Student: The target is a bacterial N-acetyltransferase, and the site mixes exposed aromatic rings with acidic and basic side chains. How does a small binder cover the greasy parts without stranding the polar ones?

The target sequence is: MSEPFIYSITEALRDGTRILIRAIRPEDKPLLLKHFHSLSERSIYYRFFGHKRSLEQADLRGLTELDFVNHVGLAATIETEGTERFIGVGRYLRGVDEAAAEVAFAVLDEFQGRGIGTILLHHLAQIARRQGINKFAAYVMGDNHQMLEVFANSGFRTHDRYDAGTVRVTLDLADSPKDSRQ

The starting minibinder, 68 residues long, is: MSDKLLSILEKGLKNPLFQLFTTAGVAVKQFIKKIEEGTVTEESKEEIKEILKNHPKFFPDFDDKDFD

In silico complex, binder last:
Amino acid sequence: MSEPFIYSITEALRDGTRILIRAIRPEDKPLLLKHFHSLSERSIYYRFFGHKRSLEQADLRGLTELDFVNHVGLAATIETEGTERFIGVGRYLRGVDEAAAEVAFAVLDEFQGRGIGTILLHHLAQIARRQGINKFAAYVMGDNHQMLEVFANSGFRTHDRYDAGTVRVTLDLADSPKDSRQ
Amino acid sequence: MSDKLLSILEKGLKNPLFQLFTTAGVAVKQFIKKIEEGTVTEESKEEIKEILKNHPKFFPDFDDKDFD
Repeated sequence: MSEPFIYSITEALRDGTRILIRAIRPEDKPLLLKHFHSLSERSIYYRFFGHKRSLEQADLRGLTELDFVNHVGLAATIETEGTERFIGVGRYLRGVDEAAAEVAFAVLDEFQGRGIGTILLHHLAQIARRQGINKFAAYVMGDNHQMLEVFANSGFRTHDRYDAGTVRVTLDLADSPKDSRQ
Repeated sequence: MSDKLLSILEKGLKNPLFQLFTTAGVAVKQFIKKIEEGTVTEESKEEIKEILKNHPKFFPDFDDKDFD
């Protein structure tokens, strides 16, 4: 007996703005495409290490048709006048070492610096630990100070390795933050 | 550094799913530049080997000999 993966939690930003953190679903392809096209060139560059990319239907299938075992994706959303909008996406991909995963985030520029990346990271970490993952890794551009701060202030023990303008960040998930509310 | 290694790295880097699923593409792109400039170090070789081993779907054909 199995049930579909369901994850949906309301969070509040420091200014009182309510957001929803939820599992990405196959029907989210239009929302994800709009999110991608709403990112600035700099945010695309930090996330994808390149300029201006289209997302084809096969890409959207891979990004939304998730097994929630090896590939987990969460969206941060707001609702405005009955319309849901993605304002951030966080995901992890489990590695060949099944106790480790690589994380990636994209938060809309007007919503950056408001704690959304940290909220997404903590929810991903909670899911990952329940599935036996004890380490996250990411490669971050050295001038992406906001993303580096998300990892540094996460409450997880981190190890940073700087190489040629890139920071390899490793988070130890075995020491969960004391500030978990789930 | 072999021409085969450069081809393997470029093929994986061009894969849109690699870019969409991971952030390791930054490091791969920088390593390709180091190959072209002749500035590869032993530390950078070890980092790239780790990336390739962790992403076998995108880099299926590499061999340690390709780094020589």

Tutor: It has to match the chemistry patch by patch. Binder helix 2 lies against target F48, D59 and L63, helix 3 meets target F49, E102 and Y139, and helix 4 faces target D163 and R168. All structures and binding effects here are computed judgments from a model, not measurements.

Student: What does Q19L+F21M+E47D do to the binder?

Tutor: It is predicted to strengthen binding, and becomes the parent sequence. L19 keeps the backbone hydrogen bond to target R47 but leaves F49, while M21 retains target G62 and H71 but leaves L63. The shorter D47 remains near the like-charged target D163, yet gains a salt bridge with R161. That pairing may help, though the edits share the credit.

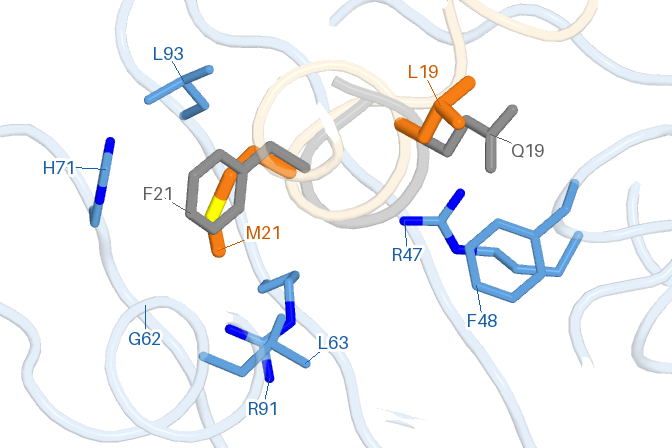
F21M and Q19L near target R47, G62 and H71, with old side chains gray, new ones orange and target residues blue. Dashes in these pictures mark polar contacts in a single prediction; the text goes by what most predictions agree on, which may be fewer bonds.

Student: What about Q30L+E50A+P56M?

Tutor: Predicted binding is much weaker, and the model finds no reliable placement. In the parent, Q30 hydrogen-bonds to target T166, E50 pairs with target R168, and P56 rests on target V96. Leucine and alanine cannot make those polar links, and methionine frees a loop that proline restrains. Any of these could matter.

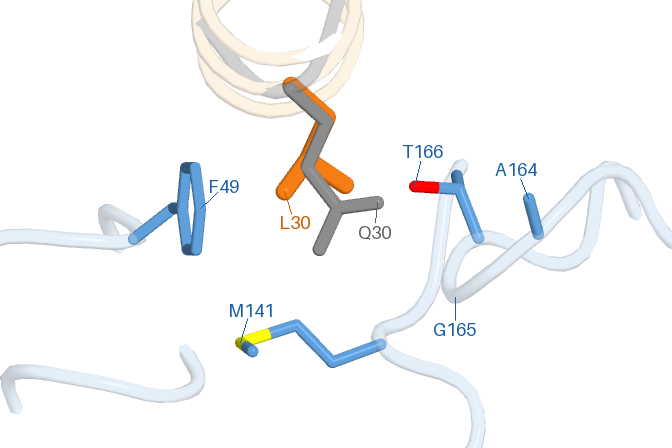
Q30L overlaid on the earlier pose, beside target F49 and T166.

Student: And A27L+K29I, in helix 3?

Tutor: The predicted effect is strongly negative, with no trustworthy pose. Binder A27 sits against target Y139, where leucine may be too bulky. K29 lies along target F49 and hydrogen-bonds to the F48 backbone, a job for which isoleucine has no side-chain donor.

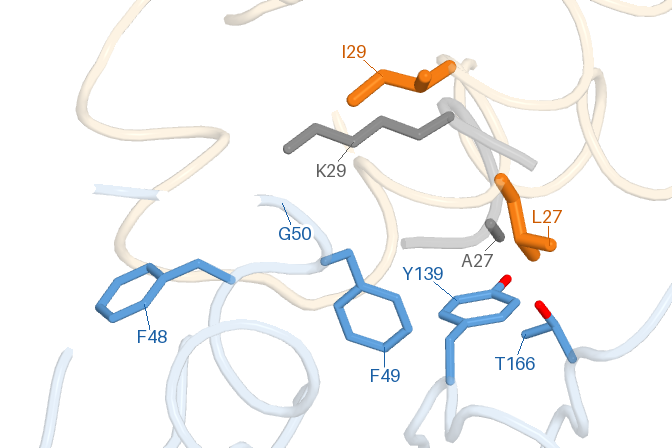
A27L and K29I beside target F48, F49 and Y139.

Student: How does V26I+Q30M fare?

Tutor: It is predicted to be beneficial, so both edits join the parent sequence. Valine touches target F48 and F49, and the larger isoleucine also reaches R47 and Y139. M30 gives up the hydrogen bond to target T166, keeps F49 and adds G165. I infer that fuller nonpolar packing suits this aromatic patch, and that the T166 bond is dispensable.

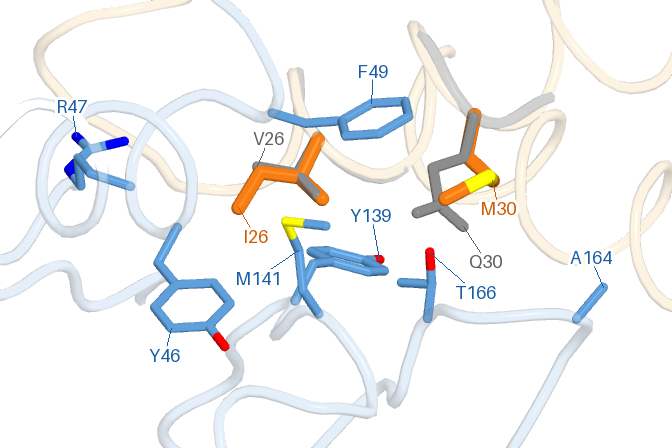
V26I and Q30M among target R47, F49, Y139 and T166.

Student: What happens with T23I alone?

Tutor: The design is far less likely to bind, by the model, which cannot place it with confidence. Binder T23 nestles against target A104 and Y139 and hydrogen-bonds to the Y139 backbone. Isoleucine is similarly branched, but larger and without a hydroxyl. It probably crowds the spot and leaves a backbone polar group unpartnered.

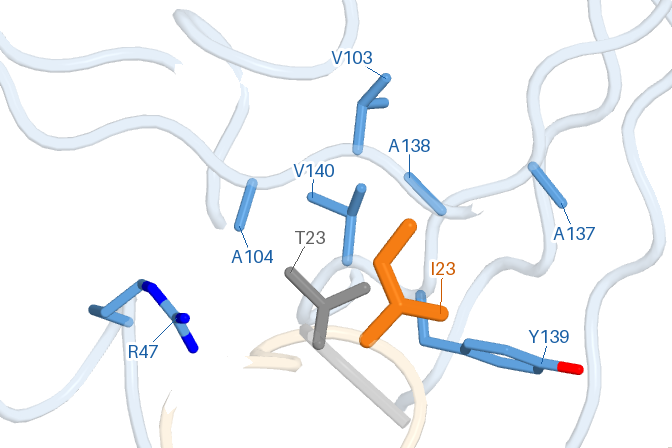
T23I overlaid on the earlier pose, near target A104 and Y139.

Student: And L20S+T23I?

Tutor: Predicted binding is again much weaker, with no dependable pose. Binder L20 fills the space among target F48, L55, D59 and L63, which serine would leave largely empty. But T23I does this much by itself, so the cost of L20S is unknown.

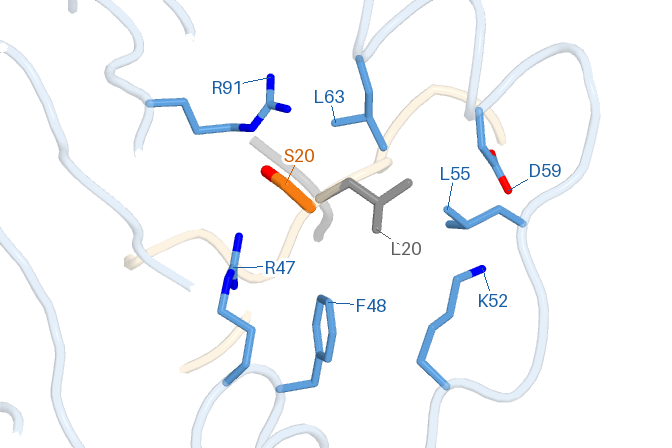
L20S overlaid on the earlier pose, among target F48, L55, D59 and L63.

Student: What does the model make of L19Y+L20I+E50Q?

Tutor: It is predicted to weaken binding. Y19 gains packing and a hydrogen bond with target H51, and I20 trades target L55 for K52. Uncharged Q50 loses the salt bridge to target R168, while binder T22 loses its backbone bond to target R47. Those losses may outweigh the gains.

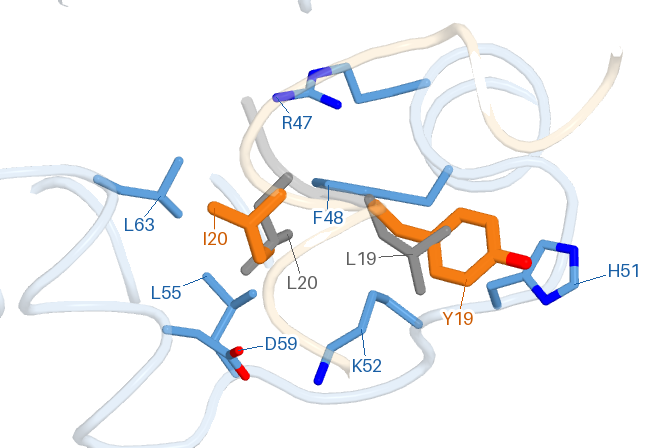
L20I and L19Y near target F48, H51, K52 and L55.

Student: How about P16V+M30Y+D47Q?

Tutor: That is predicted to be strongly deleterious, and the pose becomes uncertain. In the parent, P16 touches target D59, M30 lies on target F49 and G165, and D47 pairs with target R161. Glutamine removes that charge and tyrosine replaces a pliable chain with a broad ring, but their effects cannot be separated from the proline's loss.

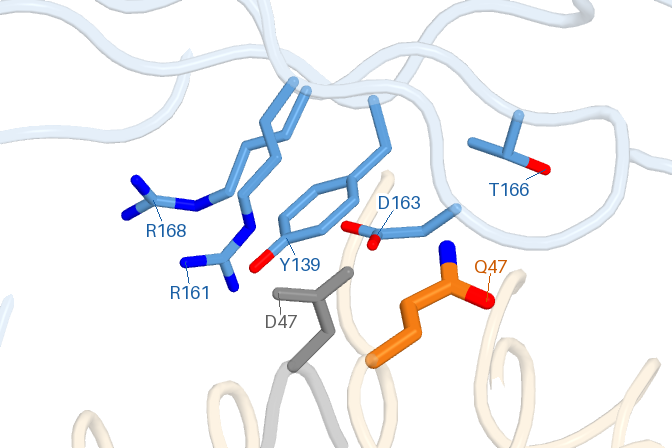
D47Q near target R161, D163 and R168.

Student: What comes of T22I+T23I+K34I?

Tutor: The predicted effect is sharply negative, leaving no credible pose. In the parent, T22 touches target L93 and E102, and K34 binds target D163 through both charge and a backbone hydrogen bond. Isoleucines strip out polar groups, but with T23I present, the other edits cannot be judged.

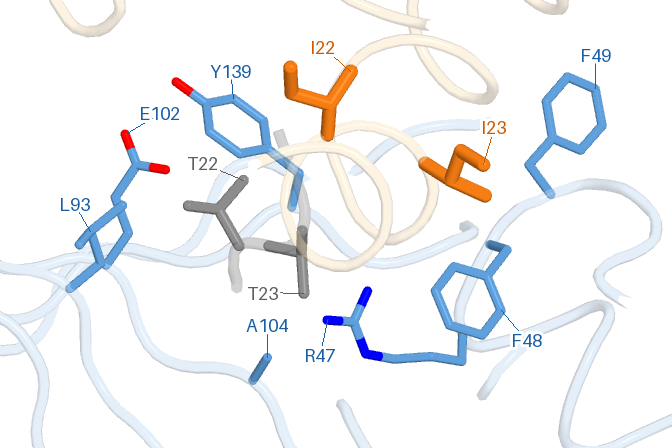
T23I and T22I overlaid on the earlier pose, near target E102, A104 and Y139.

Student: And A24S?

Tutor: Predicted binding is much stronger, and the edit enters the parent sequence. Alanine rests against target Y139, whereas serine hydrogen-bonds to target E102 through both backbone and side chain. A small donor near the start of a helix suits a carboxylate, which plausibly anchors helix 3. Farther away, binder T41 and S44 gain hydrogen bonds to target D163, although L19 loses its bond to target R47.

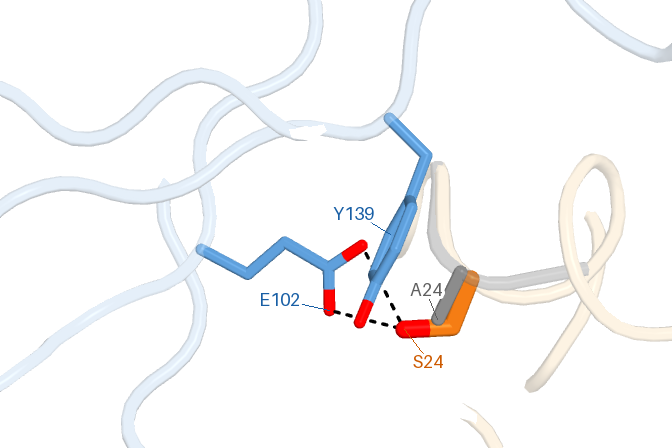
A24S beside target E102 and Y139.

Student: What does L17Y+E43D+E50K do?

Tutor: The design is less likely to bind, by the model. Y17 keeps target G62 but loses D59, and the shortened D43 only grazes target R161. K50 replaces the acid that pairs with target R168 and finds no lasting partner. Reversing that charge is a reasonable suspect, though it is not isolated.

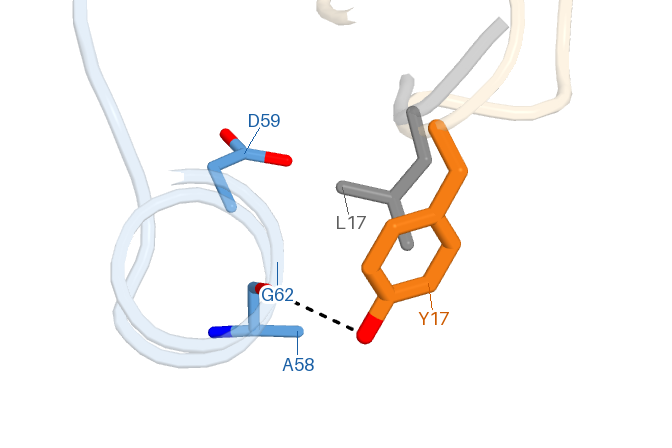
L17Y near target A58, D59 and G62.

Student: And S44D+D64E?

Tutor: The predicted effect is negative. Binder S44 makes a backbone hydrogen bond to target D163, and aspartate instead brings a like charge close. The hydrogen bonds from binder K34 and T41 to that residue also vanish. Position 64 has no stable target contact either way, so repulsion at 44 is the likelier cause.

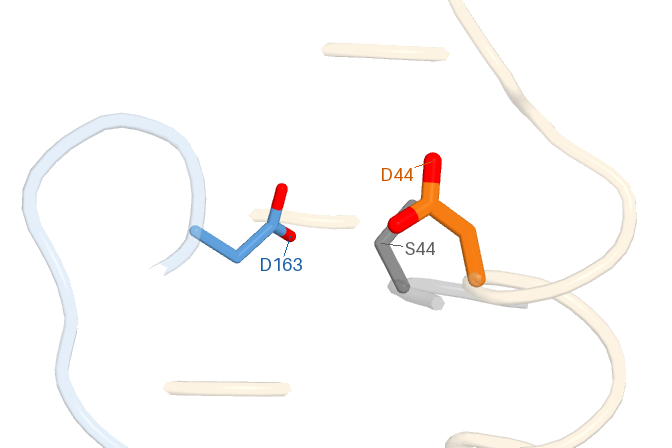
S44D beside target D163.

Student: What about K34R?

Tutor: It is predicted to be neutral, so the parent keeps lysine. Arginine preserves the salt bridge with target D163 and the contact with A164, but loses the hydrogen bond to the D163 backbone. Either positive side chain seems to serve.

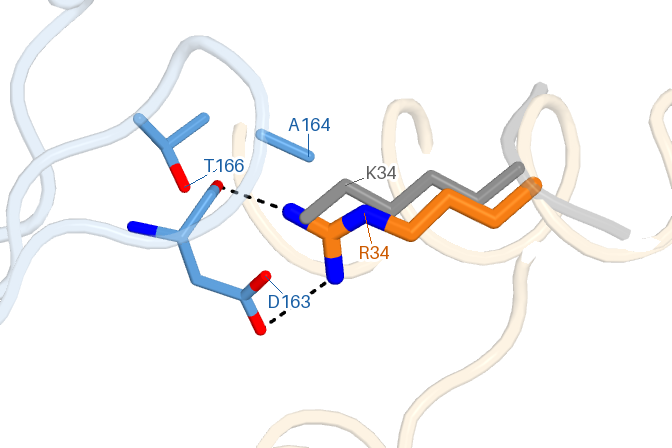
K34R near target D163, A164 and T166.

Student: How does T22S+K29N+D47E turn out?

Tutor: It is predicted to weaken binding greatly. E47 pairs with both target R161 and R168 and hydrogen-bonds to Y139. However, S22 loses contact with target E102, and N29 exchanges lysine's bonds to the target F48 and F49 backbone for one to H51. Binder I26 also slips off target R47 and F48. Loosening around helix 3 may cost more than the extra salt bridge returns.

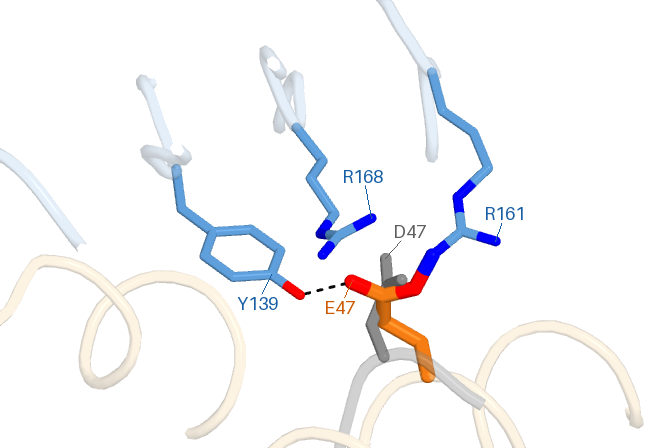
D47E near target Y139, R161 and R168.

Student: And P16H?

Tutor: Predicted binding is weaker. Proline only brushes target D59 in the current parent, while histidine settles against it, so the contacts do not explain the result. Perhaps proline helps shape helix 2.

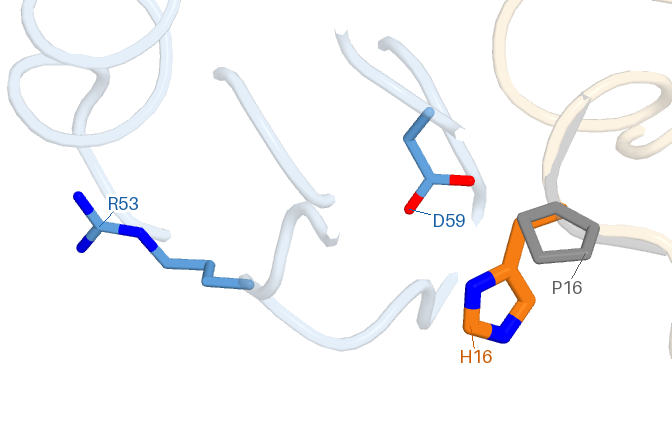
P16H near target R53 and D59.

Student: What about I26F+A27P+M30Q?

Tutor: It is predicted to be highly deleterious, with no convincing pose. Phenylalanine may overfill the space I26 occupies among target R47, F48, F49 and Y139. Proline, replacing A27 against target Y139, could distort helix 3. Glutamine in place of M30, beside target F49, restores a residue that earlier parents tolerate, making it a weaker suspect.

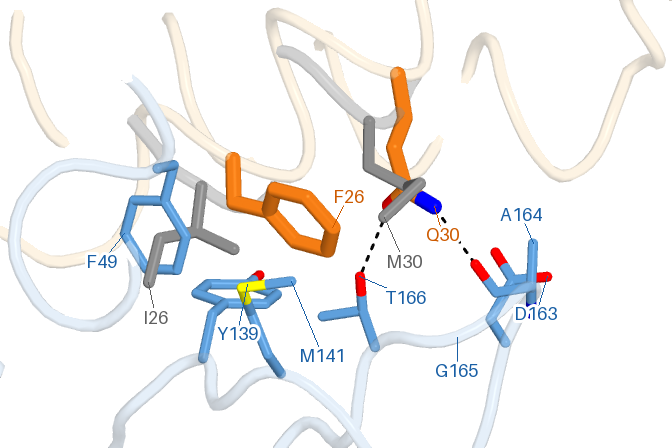
I26F and M30Q near target F49, Y139 and T166.

Student: Which design comes out best overall?

Tutor: The one carrying Q19L+F21M+A24S+V26I+Q30M+E47D. Its modelled interface is confident, and its predicted binding is much stronger than the start's.

Its sequence is: MSDKLLSILEKGLKNPLFLLMTTSGIAVKMFIKKIEEGTVTEESKEDIKEILKNHPKFFPDFDDKDFD

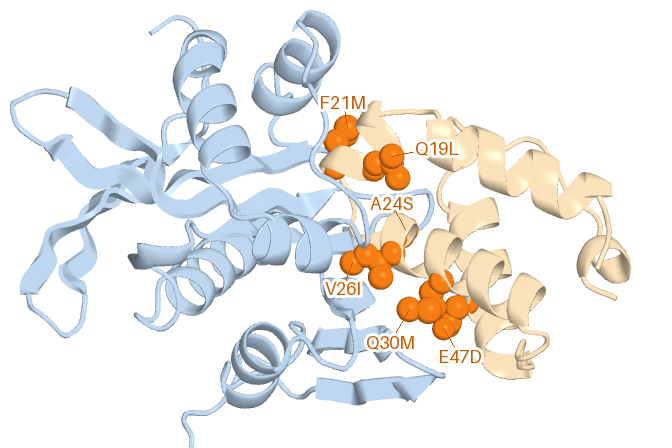
The whole final complex, with the target pale blue, the binder pale orange and side chains that differ from the start as orange spheres.

Student: So what does this target want from a binder?

Tutor: The predictions favor small hydroxyl side chains at binder 23 and 24, threonine and serine, bonding to target E102 and the Y139 backbone. Single edits make these the best-supported choices.

Around them, the model favors moderate nonpolar side chains: L20 against target F48 and L63, I26 and M30 on target F49, and a small A27 on target Y139. K29 supplies a long donor to the target backbone at F48 and F49. Farther along, lysine or arginine at 34 meets target D163, and acids at 47 and 50 meet target R161 and R168. Apart from position 34, these preferences rest on contacts and combined edits, so they are less certain.

The predictions argue against isoleucine at 23, histidine in place of P16, and probably an acid at 44 beside target D163. They also suggest caution with bulk or proline at 27, and with losing K29 or the acid at 50.